# Designing a minibinder against bacterial 8-oxo-dGTP diphosphatase

Target sequence: MNLSPDTGKYPRLDVVCAVIRDGDQYLACQRSEIMREPLLWEFPGGKIEKGESLSLALHREVLEELTAKVTIRGILRPSVSLQNQKLIYLHPLLCTWQDDGIFALKEHKSFQWVKPDRFFSLKWCPPDVDILERLQDSQLESTQWWR

Starting binder: MTRRENIRYFAEMLVENFKKYNGLTNEIILKDLQDIVEDIGKDVYTKEEIEEDKKFIEEVLKELQ

Computed backbone of the complex, before any changes:
Amino acid sequence: MNLSPDTGKYPRLDVVCAVIRDGDQYLACQRSEIMREPLLWEFPGGKIEKGESLSLALHREVLEELTAKVTIRGILRPSVSLQNQKLIYLHPLLCTWQDDGIFALKEHKSFQWVKPDRFFSLKWCPPDVDILERLQDSQLESTQWWR
Amino acid sequence: MTRRENIRYFAEMLVENFKKYNGLTNEIILKDLQDIVEDIGKDVYTKEEIEEDKKFIEEVLKELQ
Repeated sequence: MNLSPDTGKYPRLDVVCAVIRDGDQYLACQRSEIMREPLLWEFPGGKIEKGESLSLALHREVLEELTAKVTIRGILRPSVSLQNQKLIYLHPLLCTWQDDGIFALKEHKSFQWVKPDRFFSLKWCPPDVDILERLQDSQLESTQWWR
Repeated sequence: MTRRENIRYFAEMLVENFKKYNGLTNEIILKDLQDIVEDIGKDVYTKEEIEEDKKFIEEVLKELQ
């Protein structure tokens, strides 16, 4: 879909997502049947609230959705796309578990740990696809605070 | 990218995306960036190195005003 300058006033929505890495695998979560875009896979996260910083939104969403705590390891460039007449800025933050990695899904139907070469064995929400492609491409790693 | 280049990138992105849309003050953005740098660096960098990064964040935010 082309973004046209002539229509240039789509509402903007800023969303964070937690790209949680453990070893060489990433946590993918499946949206429930009652959610919009049901049964598609995503990195867990949600809307950034007014007055809320990136890190506050990220930690709040991980606690709410996974009952867990993470350490932020990097910030990735946002995925920008037009979805349902909204301009979506999906802000991915690279995370690792703060503790032992115990978590509990609160809203998602299921989860899967996925290596990059198996990302597309799942059906993903459209904004997440750009992030997945970048994670498969080593160029993304040059912008992160990795060890 | 170097550590300082990443810090500048994050600062520019946060100022553009949050100050414009969410009404965050420079004080809030500064605090958030400093907290992120500390979280990223606490197991890797010395206390002095993290404090130098925090000072660099202040310099970058002054430039972006």

All structures and outcomes here are computed predictions about the binding interface, not measurements.

## Design 1: M13F

Binder M13, in the first helix, rests against target P78. Under the M13F variant, the predicted interaction is essentially unaffected, so the starting binder remains the running best. F13 keeps P78 and also reaches target H91, but the extra ring contact brings no clear benefit.

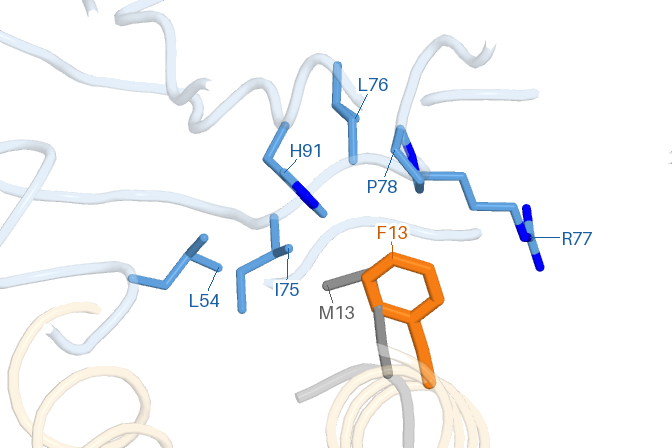
M13F near target P78 and H91, with the old side chain in gray, the new one in orange and target residues in blue. Only one of the repeated predictions is pictured each time, with dashes for its possible hydrogen bonds; the discussion ignores those that don't recur across predictions.

## Design 2: Y9T + V44F

Binder Y9 in the first helix lies against target R77, and loop residue V44 against target R147. The predicted affinity flag reads down, and both mutations are dropped. The model cannot place this binder with confidence. Losing the ring at 9 or adding bulk at 44 could be responsible.

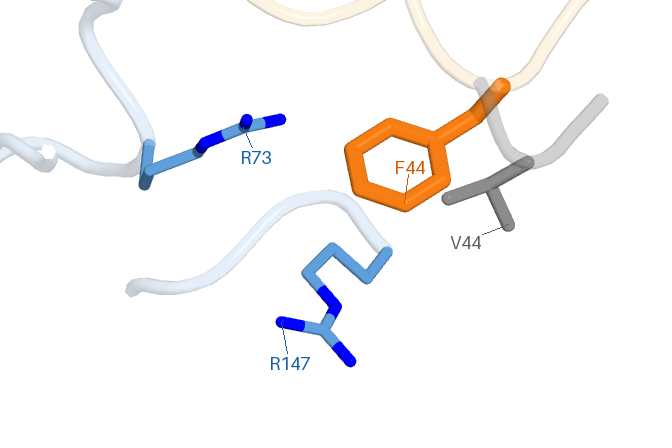
V44F with target R73 and R147.

## Design 3: L14Y + D39E + V44L

Binder L14 contacts target L54, D39 in the second helix only grazes target T71, I72 and R73, and V44 meets target R147. Should the binder carry these mutations, its predicted affinity will rise sharply. This becomes the running best.

Y14 keeps the L54 contact and adds a hydrogen bond to its backbone. The longer E39 settles against T71 and I72 and hydrogen-bonds to the I72 backbone, while L44 stays on R147. Reaching the target's main chain plausibly helps, though this design cannot apportion the credit.

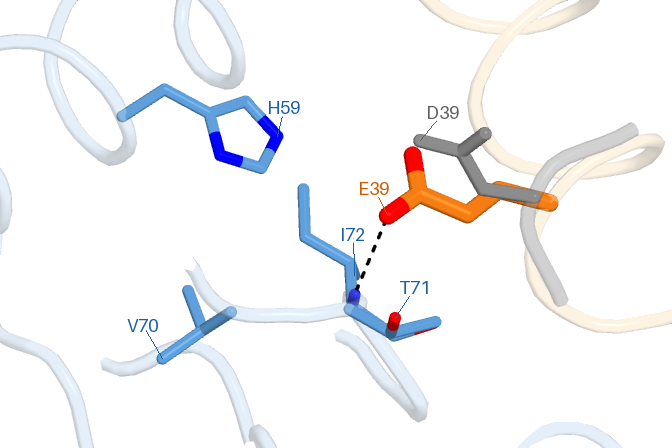
D39E with target H59, V70, T71 and I72.

## Design 4: M13Y

Binder M13 again starts out against target P78. Under M13Y, the predicted interaction is favoured, giving a new running best. Y13 packs against P78 and H91 and hydrogen-bonds to H91, while binder I40 gains contact with target I72. Phenylalanine reached the same residues without benefit, albeit in the starting binder, so the hydroxyl probably makes the difference.

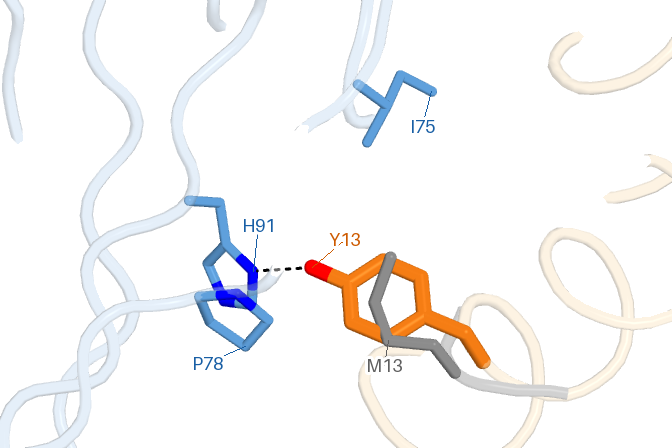
M13Y with target I75, P78 and H91.

## Design 5: R3A + Y9F

Binder R3 has no consistent partner, and Y9 now only brushes target R77. The predicted affinity flag points down, and neither mutation is kept. A3 contacts target R147 and F9 packs against R77. Binder N22 and D32 also gain hydrogen bonds, to the target's E52 backbone and S53 respectively. These gains do not explain the decline.

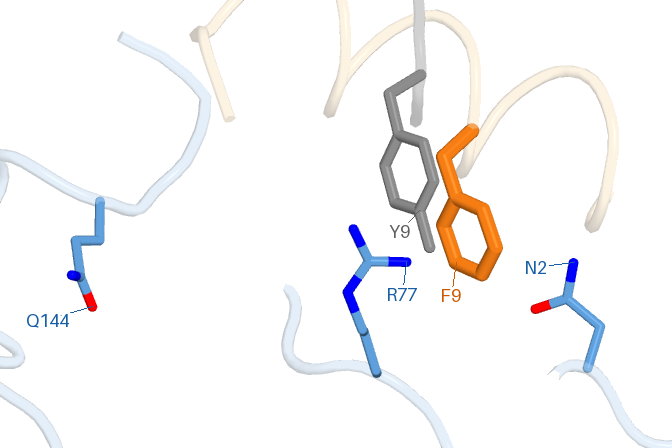
Y9F with target N2, R77 and Q144.

## Design 6: E39D

Binder E39 lies across target T71 and I72, hydrogen-bonded to the I72 backbone. Should the binder revert to aspartate, its predicted affinity will fall, so E39 stays.

D39 holds only T71. Binder I36 loses target S55, and binder I40 trades target I72 for W145. With the charge unchanged, the missing methylene suggests that reach is what matters, and that D39E contributed to design 3.

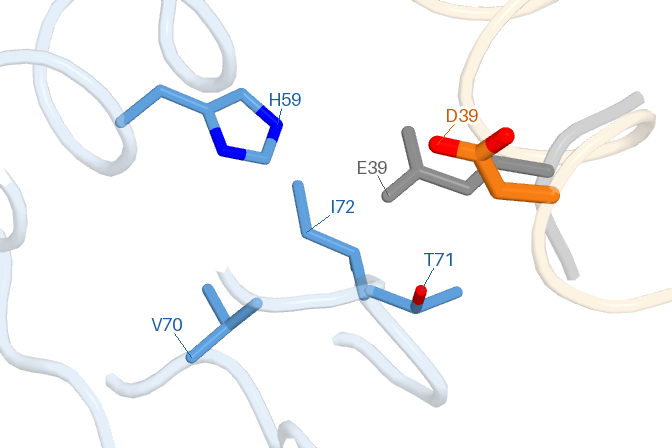
E39D with target H59, V70, T71 and I72.

## Design 7: Y13V + Y21A

Binder Y13 contacts target P78 and hydrogen-bonds to H91, while Y21 leans on target R12. Under this variant, the predicted interaction is favoured, and it takes over as the running best.

V13 contacts target R77 instead, and A21 still touches R12. Binder F10, N17 and F18 gain packing against target G74, P78 and S53 respectively, although the hydrogen bonds from Y13 to H91 and from binder N22 to target G51 disappear. Smaller side chains may let the first helix reseat, but neither mutation is tested alone.

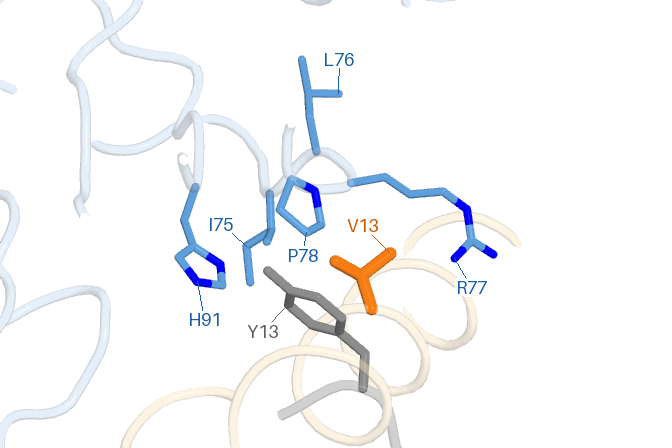
Y13V with target R77, P78 and H91.

## Design 8: M1L + N6I

The backbone of binder M1 hydrogen-bonds to target Q144, and N6 sits against target W145. The predicted affinity flag is flat, leaving the running best unchanged. L1 keeps the bond, as suits a main-chain contact. I6 touches both Q144 and W145, but the added hydrophobic surface appears to offer little.

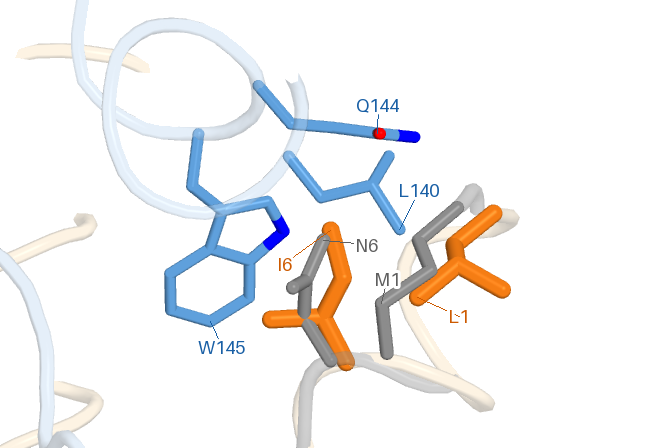
M1L and N6I with target L140, Q144 and W145.

## Design 9: D32H

Binder D32, in the second helix, packs against target S53 and hydrogen-bonds to S55 and the backbone of L54 and S55. Should the binder carry D32H, its predicted affinity will fall steeply, so D32 stays.

No reliable binding arrangement emerges. Target L54 and S55 lie at the start of a helix, where free backbone NH groups suit a compact carboxylate. A bulkier, largely neutral histidine probably cannot cap them in the same way.

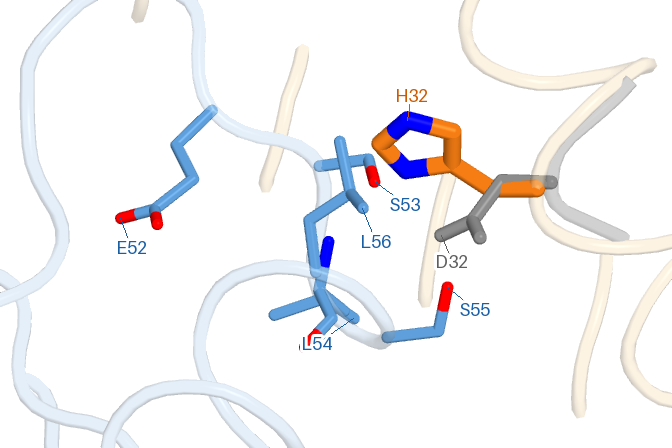
D32H laid onto the earlier design's pose, with target S53, L54 and S55.

## Design 10: N22Y + L33K

Binder N22 skims target D14 and the I48–G51 loop, and L33 has only marginal contact with target I75. Under this variant, the predicted interaction is strongly disfavoured, and the pair is discarded. The binder's placement becomes uncertain. Tyrosine may crowd the loop, or lysine may disturb hydrophobic packing between the binder's helices.

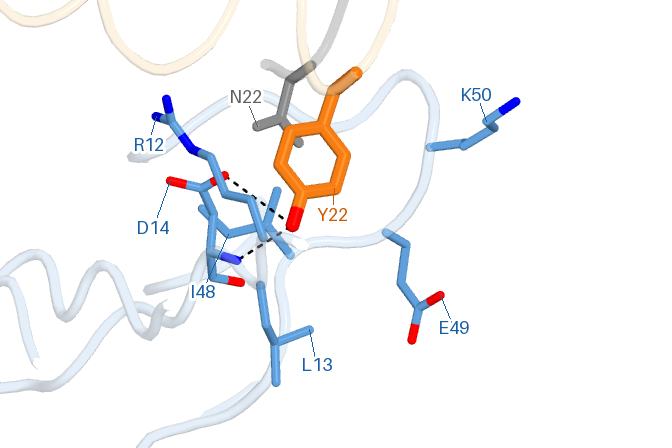
N22Y with target D14, I48, E49 and K50.

## Design 11: E39M + I40M

Binder E39 engages target T71 and I72, and I40 rests on target R73 and W145. The predicted affinity flag stays flat, and the running best stands.

M39 loses the I72 hydrogen bond and only grazes target T71 and Q98. M40 leaves W145 but bonds to R73 through its own backbone, and binder Y14 gains target I75. These gains may offset the losses, so the E39 bond looks useful but replaceable.

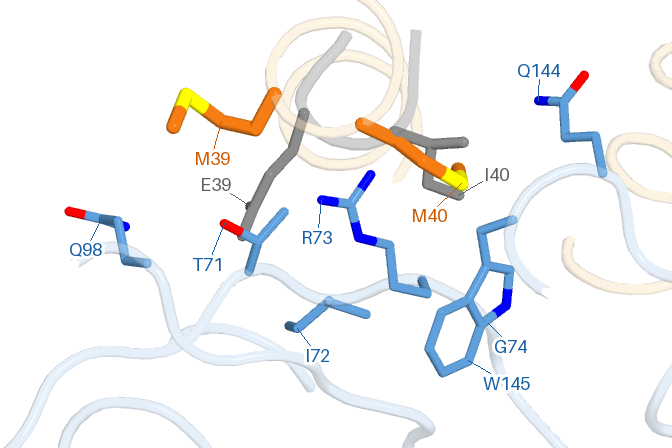
E39M and I40M with target T71, I72, R73 and W145.

## Design 12: N17Y + N22F + Q34L

Binder N17 touches target P78 and bonds through its backbone to target R12. N22 skirts target D14 and the I48–G51 loop, and Q34 has no regular partner. Should the binder carry all three mutations, its predicted affinity will drop sharply. None is kept.

Y17 preserves the N17 contacts, and L34 stays off the target. F22 presses against D14, I48, E49 and K50, while binder F18 loses D14. A ring among these mostly charged residues may be costly, though it is not isolated here.

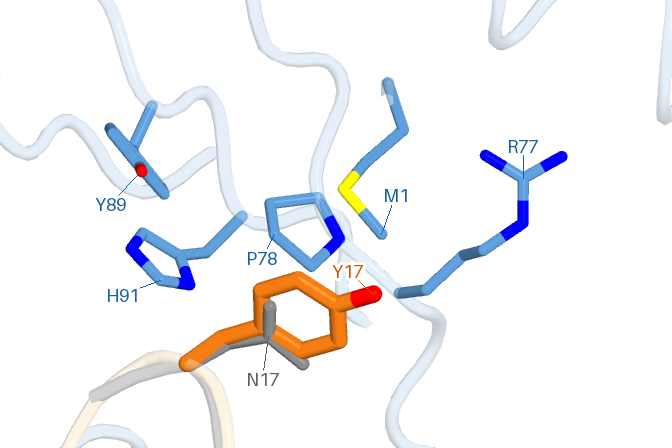
N17Y with target R77, P78, Y89 and H91.

## Design 13: V13Y + E16K + D32Q

Binder V13 packs against target R77, E16 forms a salt bridge with it, and D32 caps the target helix at L54 and S55. Under this variant, the predicted interaction is heavily disfavoured, and the running best is retained. The model finds no dependable placement. Given design 9, losing D32 is a likely cause, although the other mutations may contribute.

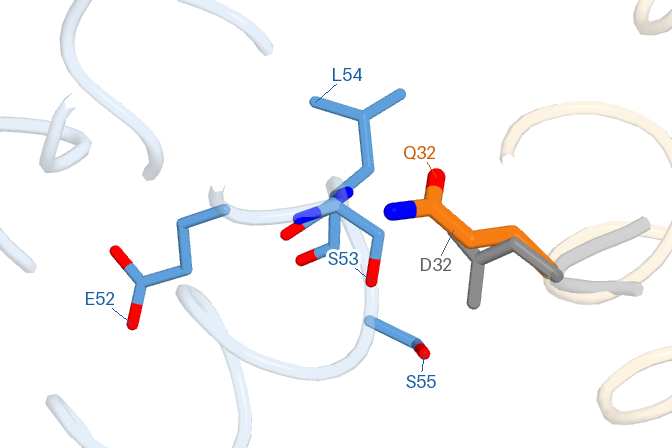
D32Q laid onto the earlier design's pose, with target S53, L54 and S55.

## Design 14: E16K + K20E + Y45I

Binder E16 pairs with target R77, while K20 and Y45 make no lasting target contact. The predicted affinity flag reads flat, so nothing is carried forward.

K16 loses the salt bridge, E20 finds no partner and I45 just brushes target W146. Binder N22 gains a hydrogen bond to the target's E49 backbone. The salt bridge seems dispensable here, making E16K a less likely cause of the decline in design 13.

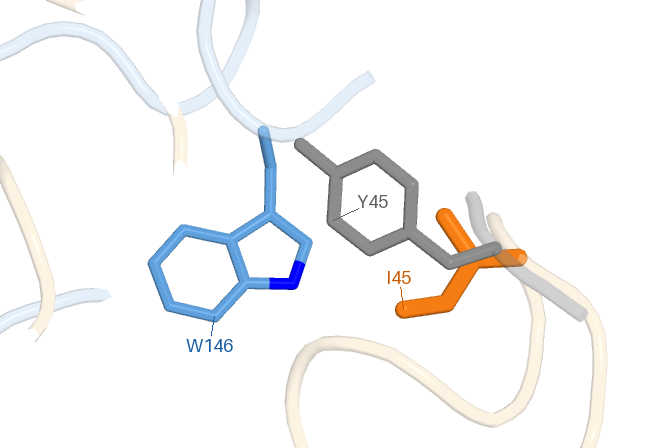
Y45I with target W146.

## Design 15: N17Y

Binder N17 contacts target P78 and, through its backbone, R12. Should the binder carry N17Y alone, its predicted affinity will hold steady, and the running best stays. Y17 keeps both contacts and adds target R77, while binder Y9 hydrogen-bonds to the R77 backbone. This tolerance points to N22F, Q34L or the combination as the problem in design 12.

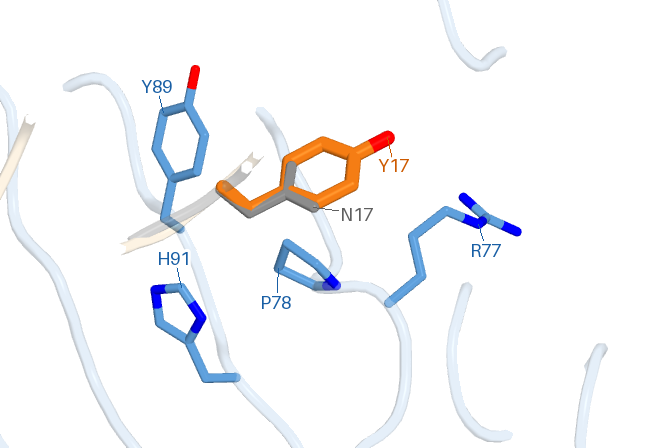
N17Y with target R77, P78, Y89 and H91.

## Design 16: N22V

Binder N22 sits loosely beside target D14 and the I48–G51 loop. Under N22V, the predicted interaction is disfavoured, and N22 is kept. V22 packs against target K50 and G51, but binder F18 loses D14, as it did with F22. Every design replacing N22 fares worse, suggesting that this polar edge prefers a small polar side chain.

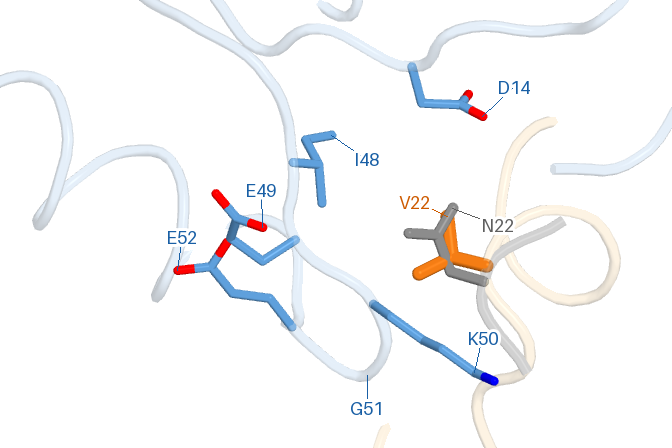
N22V with target D14, I48, E49, K50 and G51.

## The final design

Design 7 is the overall best. It carries M13V, L14Y, Y21A, D39E and V44L, and is predicted to bind far better than the starting binder, with a confidently modelled interface.

Final binder: MTRRENIRYFAEVYVENFKKANGLTNEIILKDLQDIVEEIGKDLYTKEEIEEDKKFIEEVLKELQ

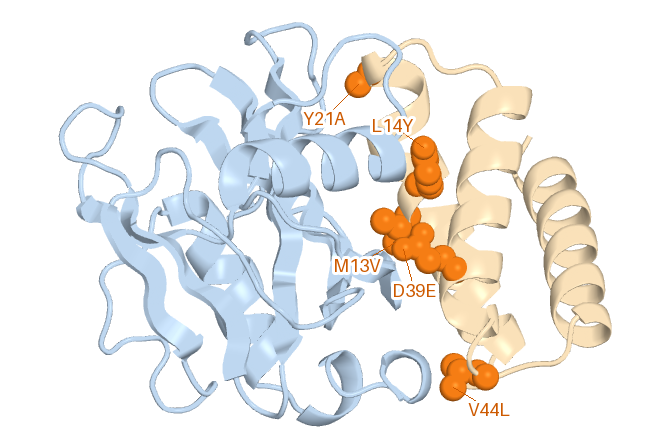
The whole final complex, with the target in pale blue, the binder in pale orange and side chains that differ from the start as orange spheres.

## What this target wants from a binder

The predictions favour side chains that reach the target's backbone: aspartate at binder position 32 for L54 and S55, glutamate at 39 for I72 and, with less direct evidence, tyrosine at 14 for L54.

Hydrophobic packing surrounds these anchors. Binder F10, I36 and I40 cover the target's I72–I75 stretch, F18 lies against target I48, L54 and H91, and I7, F10 and I40 meet target W145. Valine at 13 with alanine at 21 is favoured over tyrosines at both, whereas positions 1, 6, 16 and 17 tolerate the substitutions tried.

The predictions argue against replacing D32, shortening E39 to aspartate, or putting a hydrophobic or aromatic residue at 22. Both designs that alter Y9 also decline, though each includes another mutation. Extra contact alone does not reliably improve predicted binding.